Ranking minibinder variants against a head decoration protein

The target is the head decoration protein from Hyphomicrobiales.

Target sequence: MTALNEARHTAEFIISEDDGHISRESLPAGGTLKAGEVVKITSNALVSYNGTGTVVGVAINAAEDGDLVAYVARLAEVNGNMLTSTEATDGLLDAGALAGLATLHIIVR

Starting minibinder: QSLFEDFIENIMRPILRPYFIDFLKEFYKEKGLPFYYDESAEENFDDFMIAFRWFMQIPGMSIEKAKNEALKIMRILLEKQ

Structure prediction before any mutation:
Amino acid sequence: MTALNEARHTAEFIISEDDGHISRESLPAGGTLKAGEVVKITSNALVSYNGTGTVVGVAINAAEDGDLVAYVARLAEVNGNMLTSTEATDGLLDAGALAGLATLHIIVR
Amino acid sequence: QSLFEDFIENIMRPILRPYFIDFLKEFYKEKGLPFYYDESAEENFDDFMIAFRWFMQIPGMSIEKAKNEALKIMRILLEKQ
Repeated sequence: MTALNEARHTAEFIISEDDGHISRESLPAGGTLKAGEVVKITSNALVSYNGTGTVVGVAINAAEDGDLVAYVARLAEVNGNMLTSTEATDGLLDAGALAGLATLHIIVR
Repeated sequence: QSLFEDFIENIMRPILRPYFIDFLKEFYKEKGLPFYYDESAEENFDDFMIAFRWFMQIPGMSIEKAKNEALKIMRILLEKQ
């Protein structure tokens, strides 16, 4: 039996979206990001959502500081089990992250 | 083709086109720019219809609310152009 501890792949968390140019945006990373990480904007860069500020979406690709990051910004359906945030506990997203994604019309399944 | 796709493409698209064109005219007027009905306007209308279709799939969503929510999305997209 194979252990289920493999790293998340780019865009694996996306269940559906109608058109990526509507649902996706891009900004440089303001630090290290993982695919599936809930993000906010600080100083025109994407950083991990930490319970404060405004959620702007979910990072699609992993990135280092300064790298371009695509993110789901709106109108998508995502697998909540594949998302992370700084404030997540035991693999469960925090309420602030979930509320922010709902405001963006990102449906968490 | 599903009945939902027929509803979107054959019923709602022609109904919503003039409302969206009026919205575009007002958006460009707010920016102090001329509005021309061209390929870019059609691409924006296609994007609006994609957003409208997304909202119409939400249980309990009304046509009027889906239209208004889709227009909010389009304002965001147009602002970044």

All structures and binding effects here are computed predictions that have yet to be tested by experiment.

What does I50K, in the binder's second helix, do to the starting design? It ranks higher. Ile50 lies against the target's Asp18, Asp19 and Ile22, whereas Lys50 touches the last two and forms a salt bridge with Asp19. A positive charge probably suits this acidic loop better than a plain hydrocarbon, even though the binder's Arg53 loses its salt bridge to Asp18. This variant becomes the parent sequence, the best design so far and the base for further mutations.

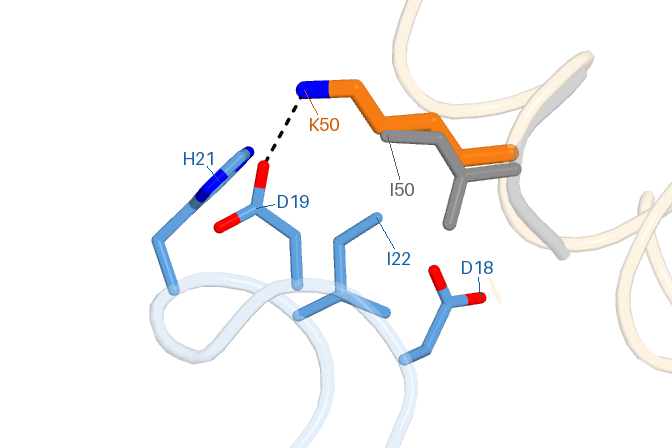
I50K is shown with the old side chain in gray, the new one in orange, and target residues Asp18, Asp19, His21 and Ile22 in blue. Dashes in these pictures mark polar contacts in a single prediction; only those that persist from model to model count as bonds in the text.

How does W54T, one turn along the same helix, compare? It ranks far lower. Trp54 rests on the target's Glu17, Leu75 and Ala76, and with threonine there is no reliable prediction of how the binder sits. The small polar side chain is probably unable to cover the surface that the broad ring covers.

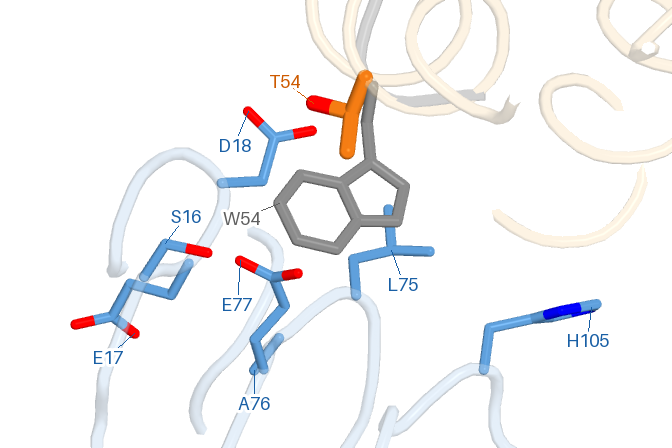
W54T is overlaid on the parent's pose, near target residues Glu17, Leu75 and Ala76.

What happens when the third helix takes L77I and K80Y together? The design falls far below the parent sequence and cannot be placed with confidence. In the parent, Leu77 touches the target's Ile22, and Lys80 pairs with the target's Glu25. Tyrosine removes that charge and isoleucine branches closer to the backbone, so either could be responsible.

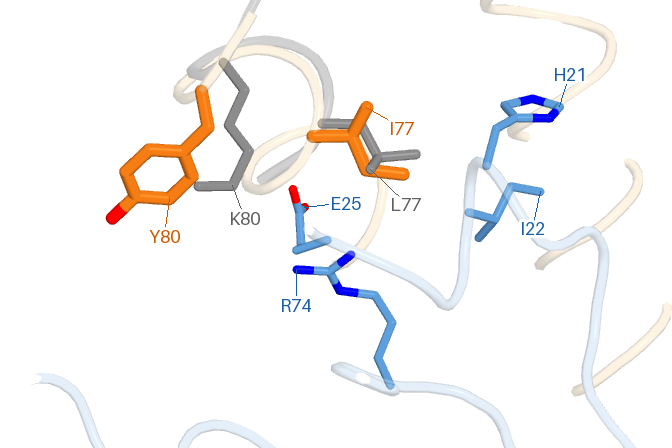
L77I and K80Y appear with target residues His21, Ile22, Glu25 and Arg74.

Where does the pair K50Y and A51N rank? Far lower, with no dependable model of the complex. Tyrosine cannot supply Lys50's salt bridge to the target's Asp19, and asparagine adds a larger, polar group where Ala51 just grazes the target's Asp18 and Leu75. Lost charge and crowding are both plausible causes, and this trial does not separate them.

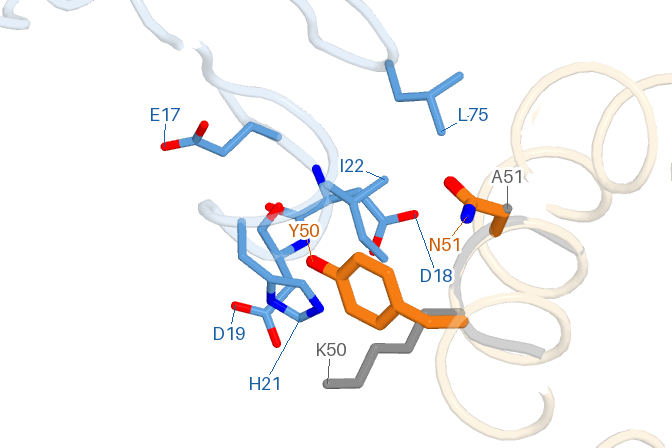
K50Y and A51N are laid onto the parent's pose beside target residues Asp18, Asp19, Ile22 and Leu75.

What comes of combining W54F, Q57R and I76E? The combination ranks higher. Phe54 keeps the tryptophan's contacts with the target's Leu75 and Ala76, leaves Glu17, and reaches His105 and Ile107. In the third helix, Ile76 hardly meets the target's Arg74, but Glu76 forms a salt bridge with it. Arg57 only brushes the target's Ser16 and Glu77, where Gln57 has no lasting contact.

The new charge pair and the more hydrophobic setting of the ring may both help, although this trial alone cannot divide the credit. The gain comes despite the binder's Lys80 now lying near the like charge of the target's Arg74. All three mutations join the parent sequence.

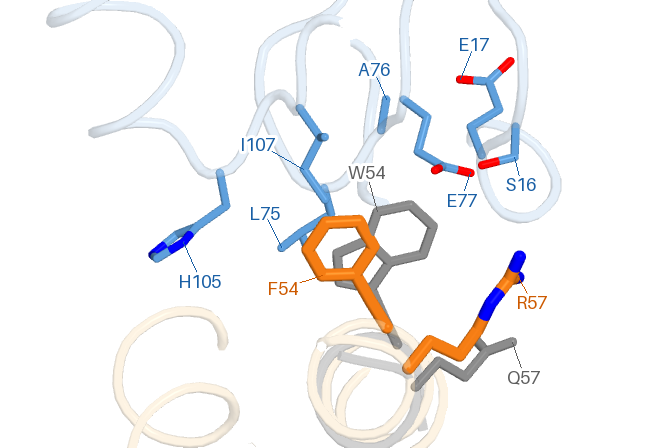
W54F and Q57R are shown among target residues Ser16, Leu75, Ala76, Glu77, His105 and Ile107.

How do A41S and A51S, both in the second helix, affect the design? They send it far lower, leaving its placement uncertain. Ala41 makes no consistent contact with the target, and Ala51 only skims the target's Ile22 and Leu75, so the contacts do not explain so large a drop. Serine favors helices less than alanine does, which may contribute.

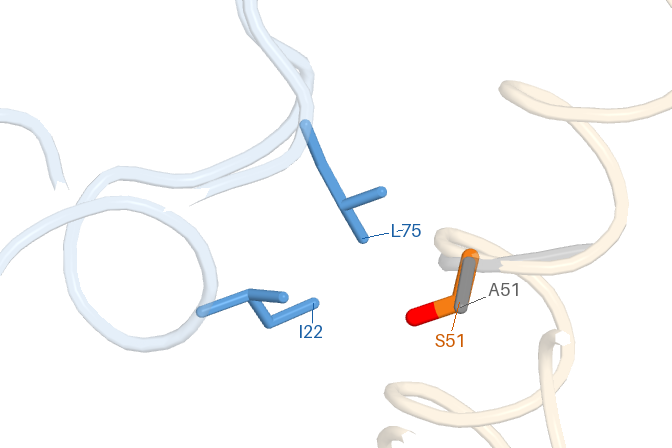
A51S is drawn next to target residues Ile22 and Leu75.

What is the effect of Q1H, A51I and K80R together? This variant ranks lower. Binder position 1 has no regular contact either way, and Arg80 preserves the salt bridge to the target's Glu25. Ile51 presses on the target's Ile22 and Leu75 more fully than alanine does, while the binder's Phe54 loses the target's Ala76. Bulk at 51 may disturb neighboring packing, though the other mutations cannot be excluded.

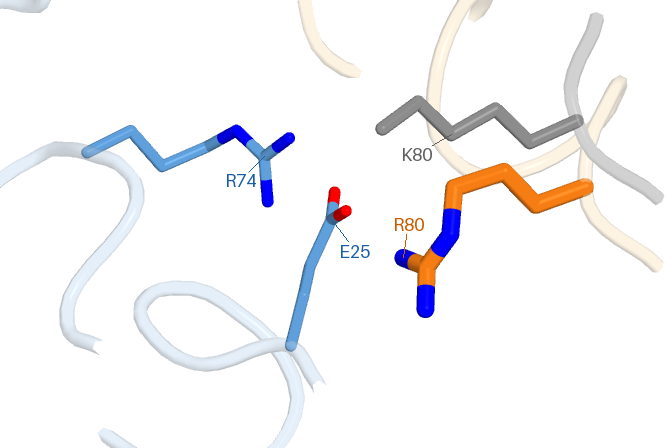
K80R appears with target residues Glu25 and Arg74.

What if F54W alone restores the tryptophan? The design ranks lower. Trp54 still covers the target's Leu75 and Ala76, but exchanges His105 and Ile107 for the acidic Glu17 and Asp18, probably poorer partners for a largely nonpolar ring. With the rest of this parent sequence unchanged, phenylalanine is favored, and it stays.

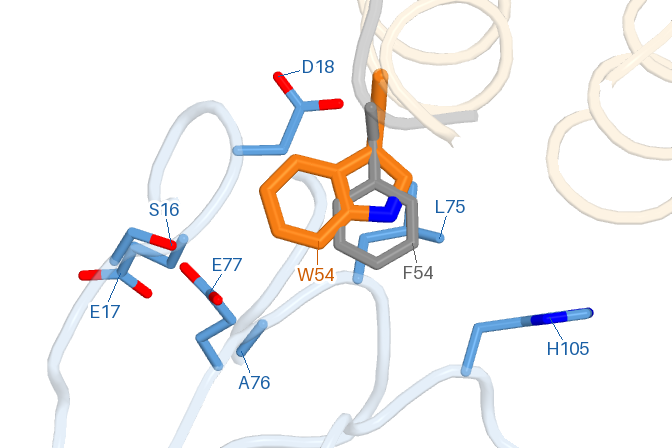
F54W is shown among target residues Glu17, Asp18, Leu75, Ala76 and His105.

How does a trial of K50R, F54S and E69R turn out? It ranks far lower and yields no trustworthy binding geometry. Arginine retains the charge that Lys50 offers the target's Asp19, but reverses that of Glu69, which lightly touches the target's His105. Serine removes the ring lying across the target's Leu75, Ala76, His105 and Ile107. That loss is a likely cause, given W54T, but it is not tested alone.

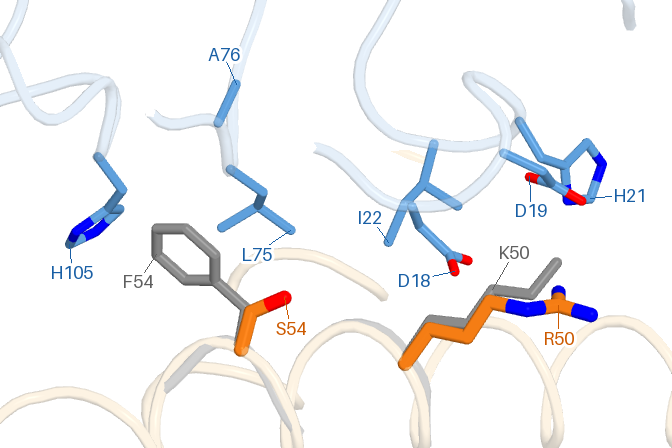
F54S and K50R are superimposed on the parent's pose, with target residues Asp18, Asp19, Leu75 and His105.

What does the single mutation A51Y do? It drops the design far down the ranking, and no convincing complex emerges. Ala51 sits just within reach of the target's Ile22 and Leu75, so there is probably too little room for a tyrosine ring between the helix and the target.

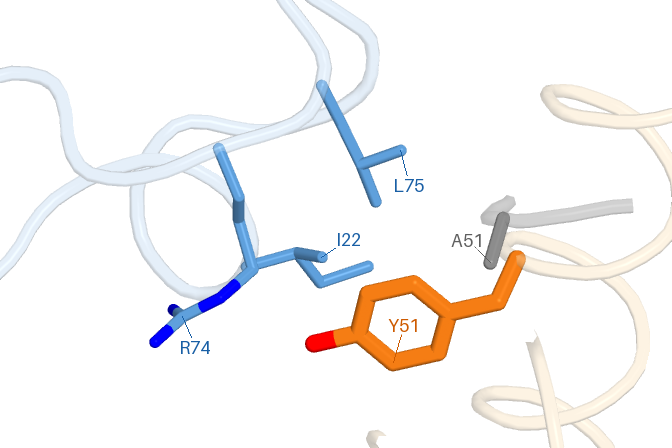
A51Y is drawn beside target residues Ile22, Arg74 and Leu75.

How does I73F fare in the third helix? It ranks far below the parent sequence. Ile73 nestles against the target's Leu75, while the phenylalanine variant has no well-defined place on the target. Both side chains are hydrophobic, which suggests that size and shape matter here.

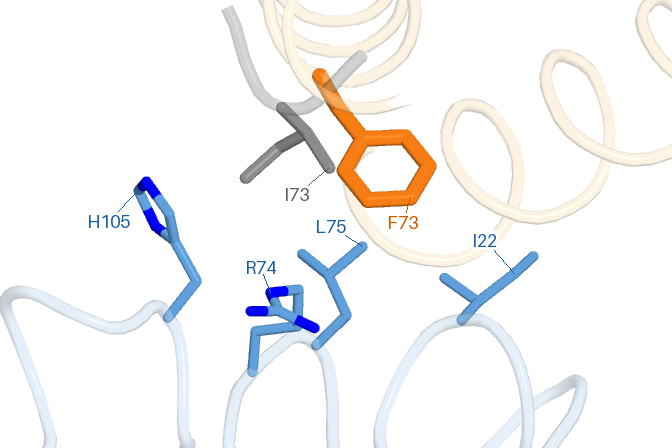
I73F appears with target residues Ile22, Arg74, Leu75 and His105.

Where does A51V leave the design? Lower than the parent sequence. Valine makes fuller contact than alanine with the target's Ile22 and Leu75, but the binder's Leu77 loses touch with Ile22. As with isoleucine at 51, a branched side chain seems to gain local packing at a neighbor's expense, and it may also suit the helix less well.

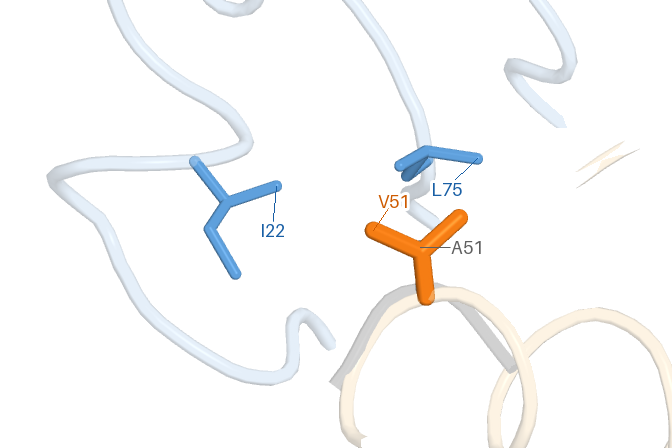
A51V is shown with target residues Ile22 and Leu75.

What follows from two methionines, F54M and L77M? The variant ranks far lower, and the binder shifts on the target. Met54 keeps the target's Leu75 but trades Ala76, His105 and Ile107 for Asp18, Asp19 and Ile22. Met77 meets the target's His21 in place of Ile22 and Arg74. Other contacts rearrange too, with the binder's Asp47 leaving the target's Ile22 and its Ile73 leaving the target's Leu75. Flexible side chains may define the fit less well than the ring and branched leucine they replace.

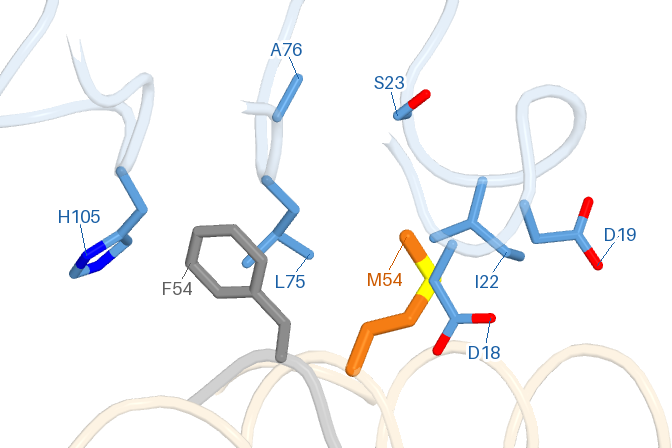
F54M is drawn among target residues Asp18, Asp19, Ile22, Leu75, Ala76 and His105.

How do K50F, F54I and L77Q rank as a set? Much lower, with no reliable bound arrangement. Together they remove the charge facing the target's Asp19, the ring over its Leu75 and Ile107, and the leucine against its Ile22 and Arg74. Any of these losses could account for the fall.

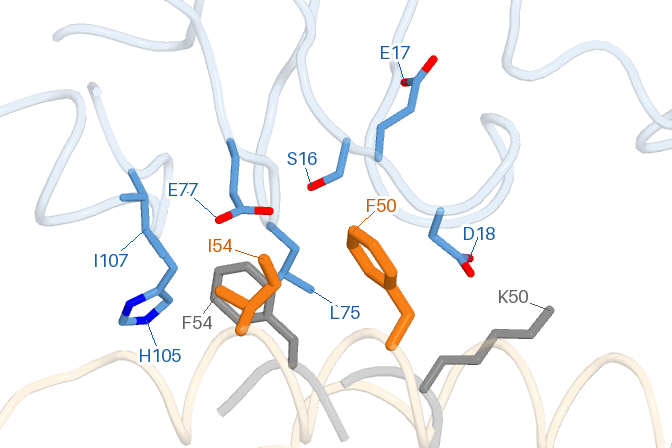
F54I and K50F are overlaid on the parent's pose near target residues Asp18, Leu75, His105 and Ile107.

What results from F54E, E69M and K80R? The design ranks far lower, and its position on the target is unresolved. Glu69 has only a marginal contact with the target's His105 to lose, and Arg80 keeps the charge that pairs with the target's Glu25. Suspicion therefore falls on Glu54, which brings a negative charge to a largely hydrophobic patch bordered by acidic residues, though its effect is not isolated.

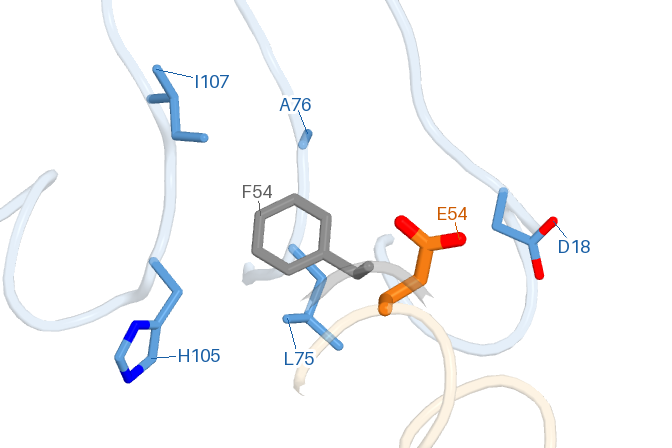
F54E appears with target residues Asp18, Leu75, Ala76, His105 and Ile107.

What happens when F54W is paired with its neighbor F55L? The pair ranks higher and is kept. Leu55 touches the target's Leu75 and His105, as Phe55 does. Trp54 gives up the target's His105 and adds Asp18, while holding Leu75, Ala76 and Ile107. The binder's Glu69 now lies against the target's His105 and forms a hydrogen bond with it.

Since F54W alone ranks lower from the same parent sequence, F55L makes the difference when tryptophan is present. The smaller leucine may let the large ring settle without losing the target's Ile107. Leu55 is not tested alongside Phe54.

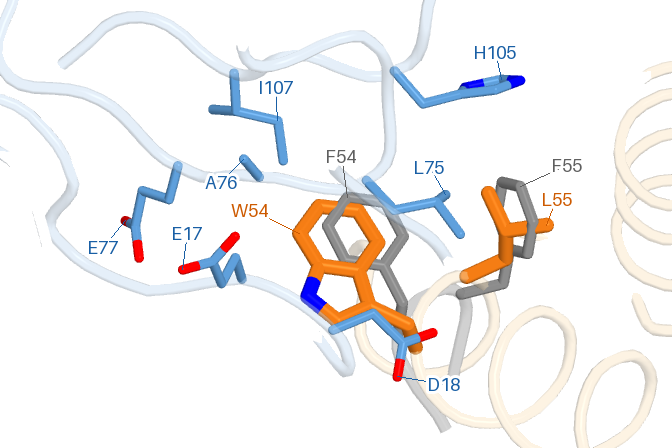
F54W and F55L are shown among target residues Asp18, Leu75, Ala76, His105 and Ile107.

This variant is the best overall. It differs from the start by I50K, F55L, Q57R and I76E, ranks far higher than the start, and has a confidently predicted interface.

Final sequence: QSLFEDFIENIMRPILRPYFIDFLKEFYKEKGLPFYYDESAEENFDDFMKAFRWLMRIPGMSIEKAKNEALKIMRELLEKQ

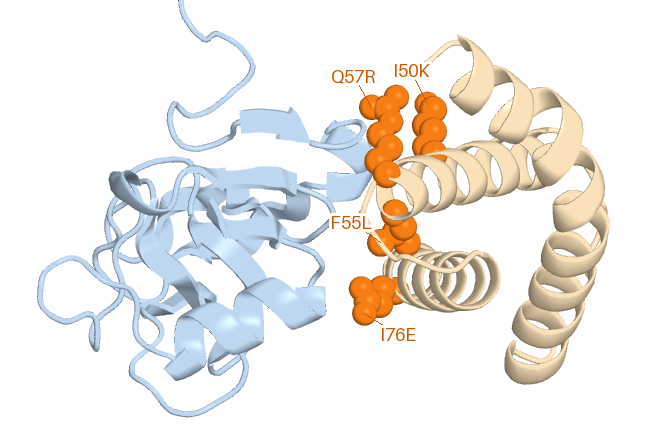
The whole final complex has the target in pale blue, the binder in pale orange, and the side chains that differ from the start as orange spheres.

The predictions favor a closely fitted hydrophobic center around the target's Leu75, Ala76, Ile107 and Ile22. On the binder, that means an aromatic ring at 54, chosen together with its neighbor: tryptophan with Leu55 ranks highest, while phenylalanine is preferred beside Phe55. Alanine is favored at 51 and isoleucine at 73. Leucine is also favored at 77, although it is only ever replaced alongside other mutations.

Around this center, the predictions favor complementary polar groups. The binder's Lys50, Glu76 and Lys80 form salt bridges with the target's Asp19, Arg74 and Glu25, respectively, and its Asp47 and Glu69 form hydrogen bonds with the target's His21 and His105. The rankings argue against a nonaromatic residue at 54, anything larger than alanine at 51 and a ring at 73. On the weaker evidence of combined mutations, they also argue against trading the positive charge at 50 or 80 for an aromatic side chain.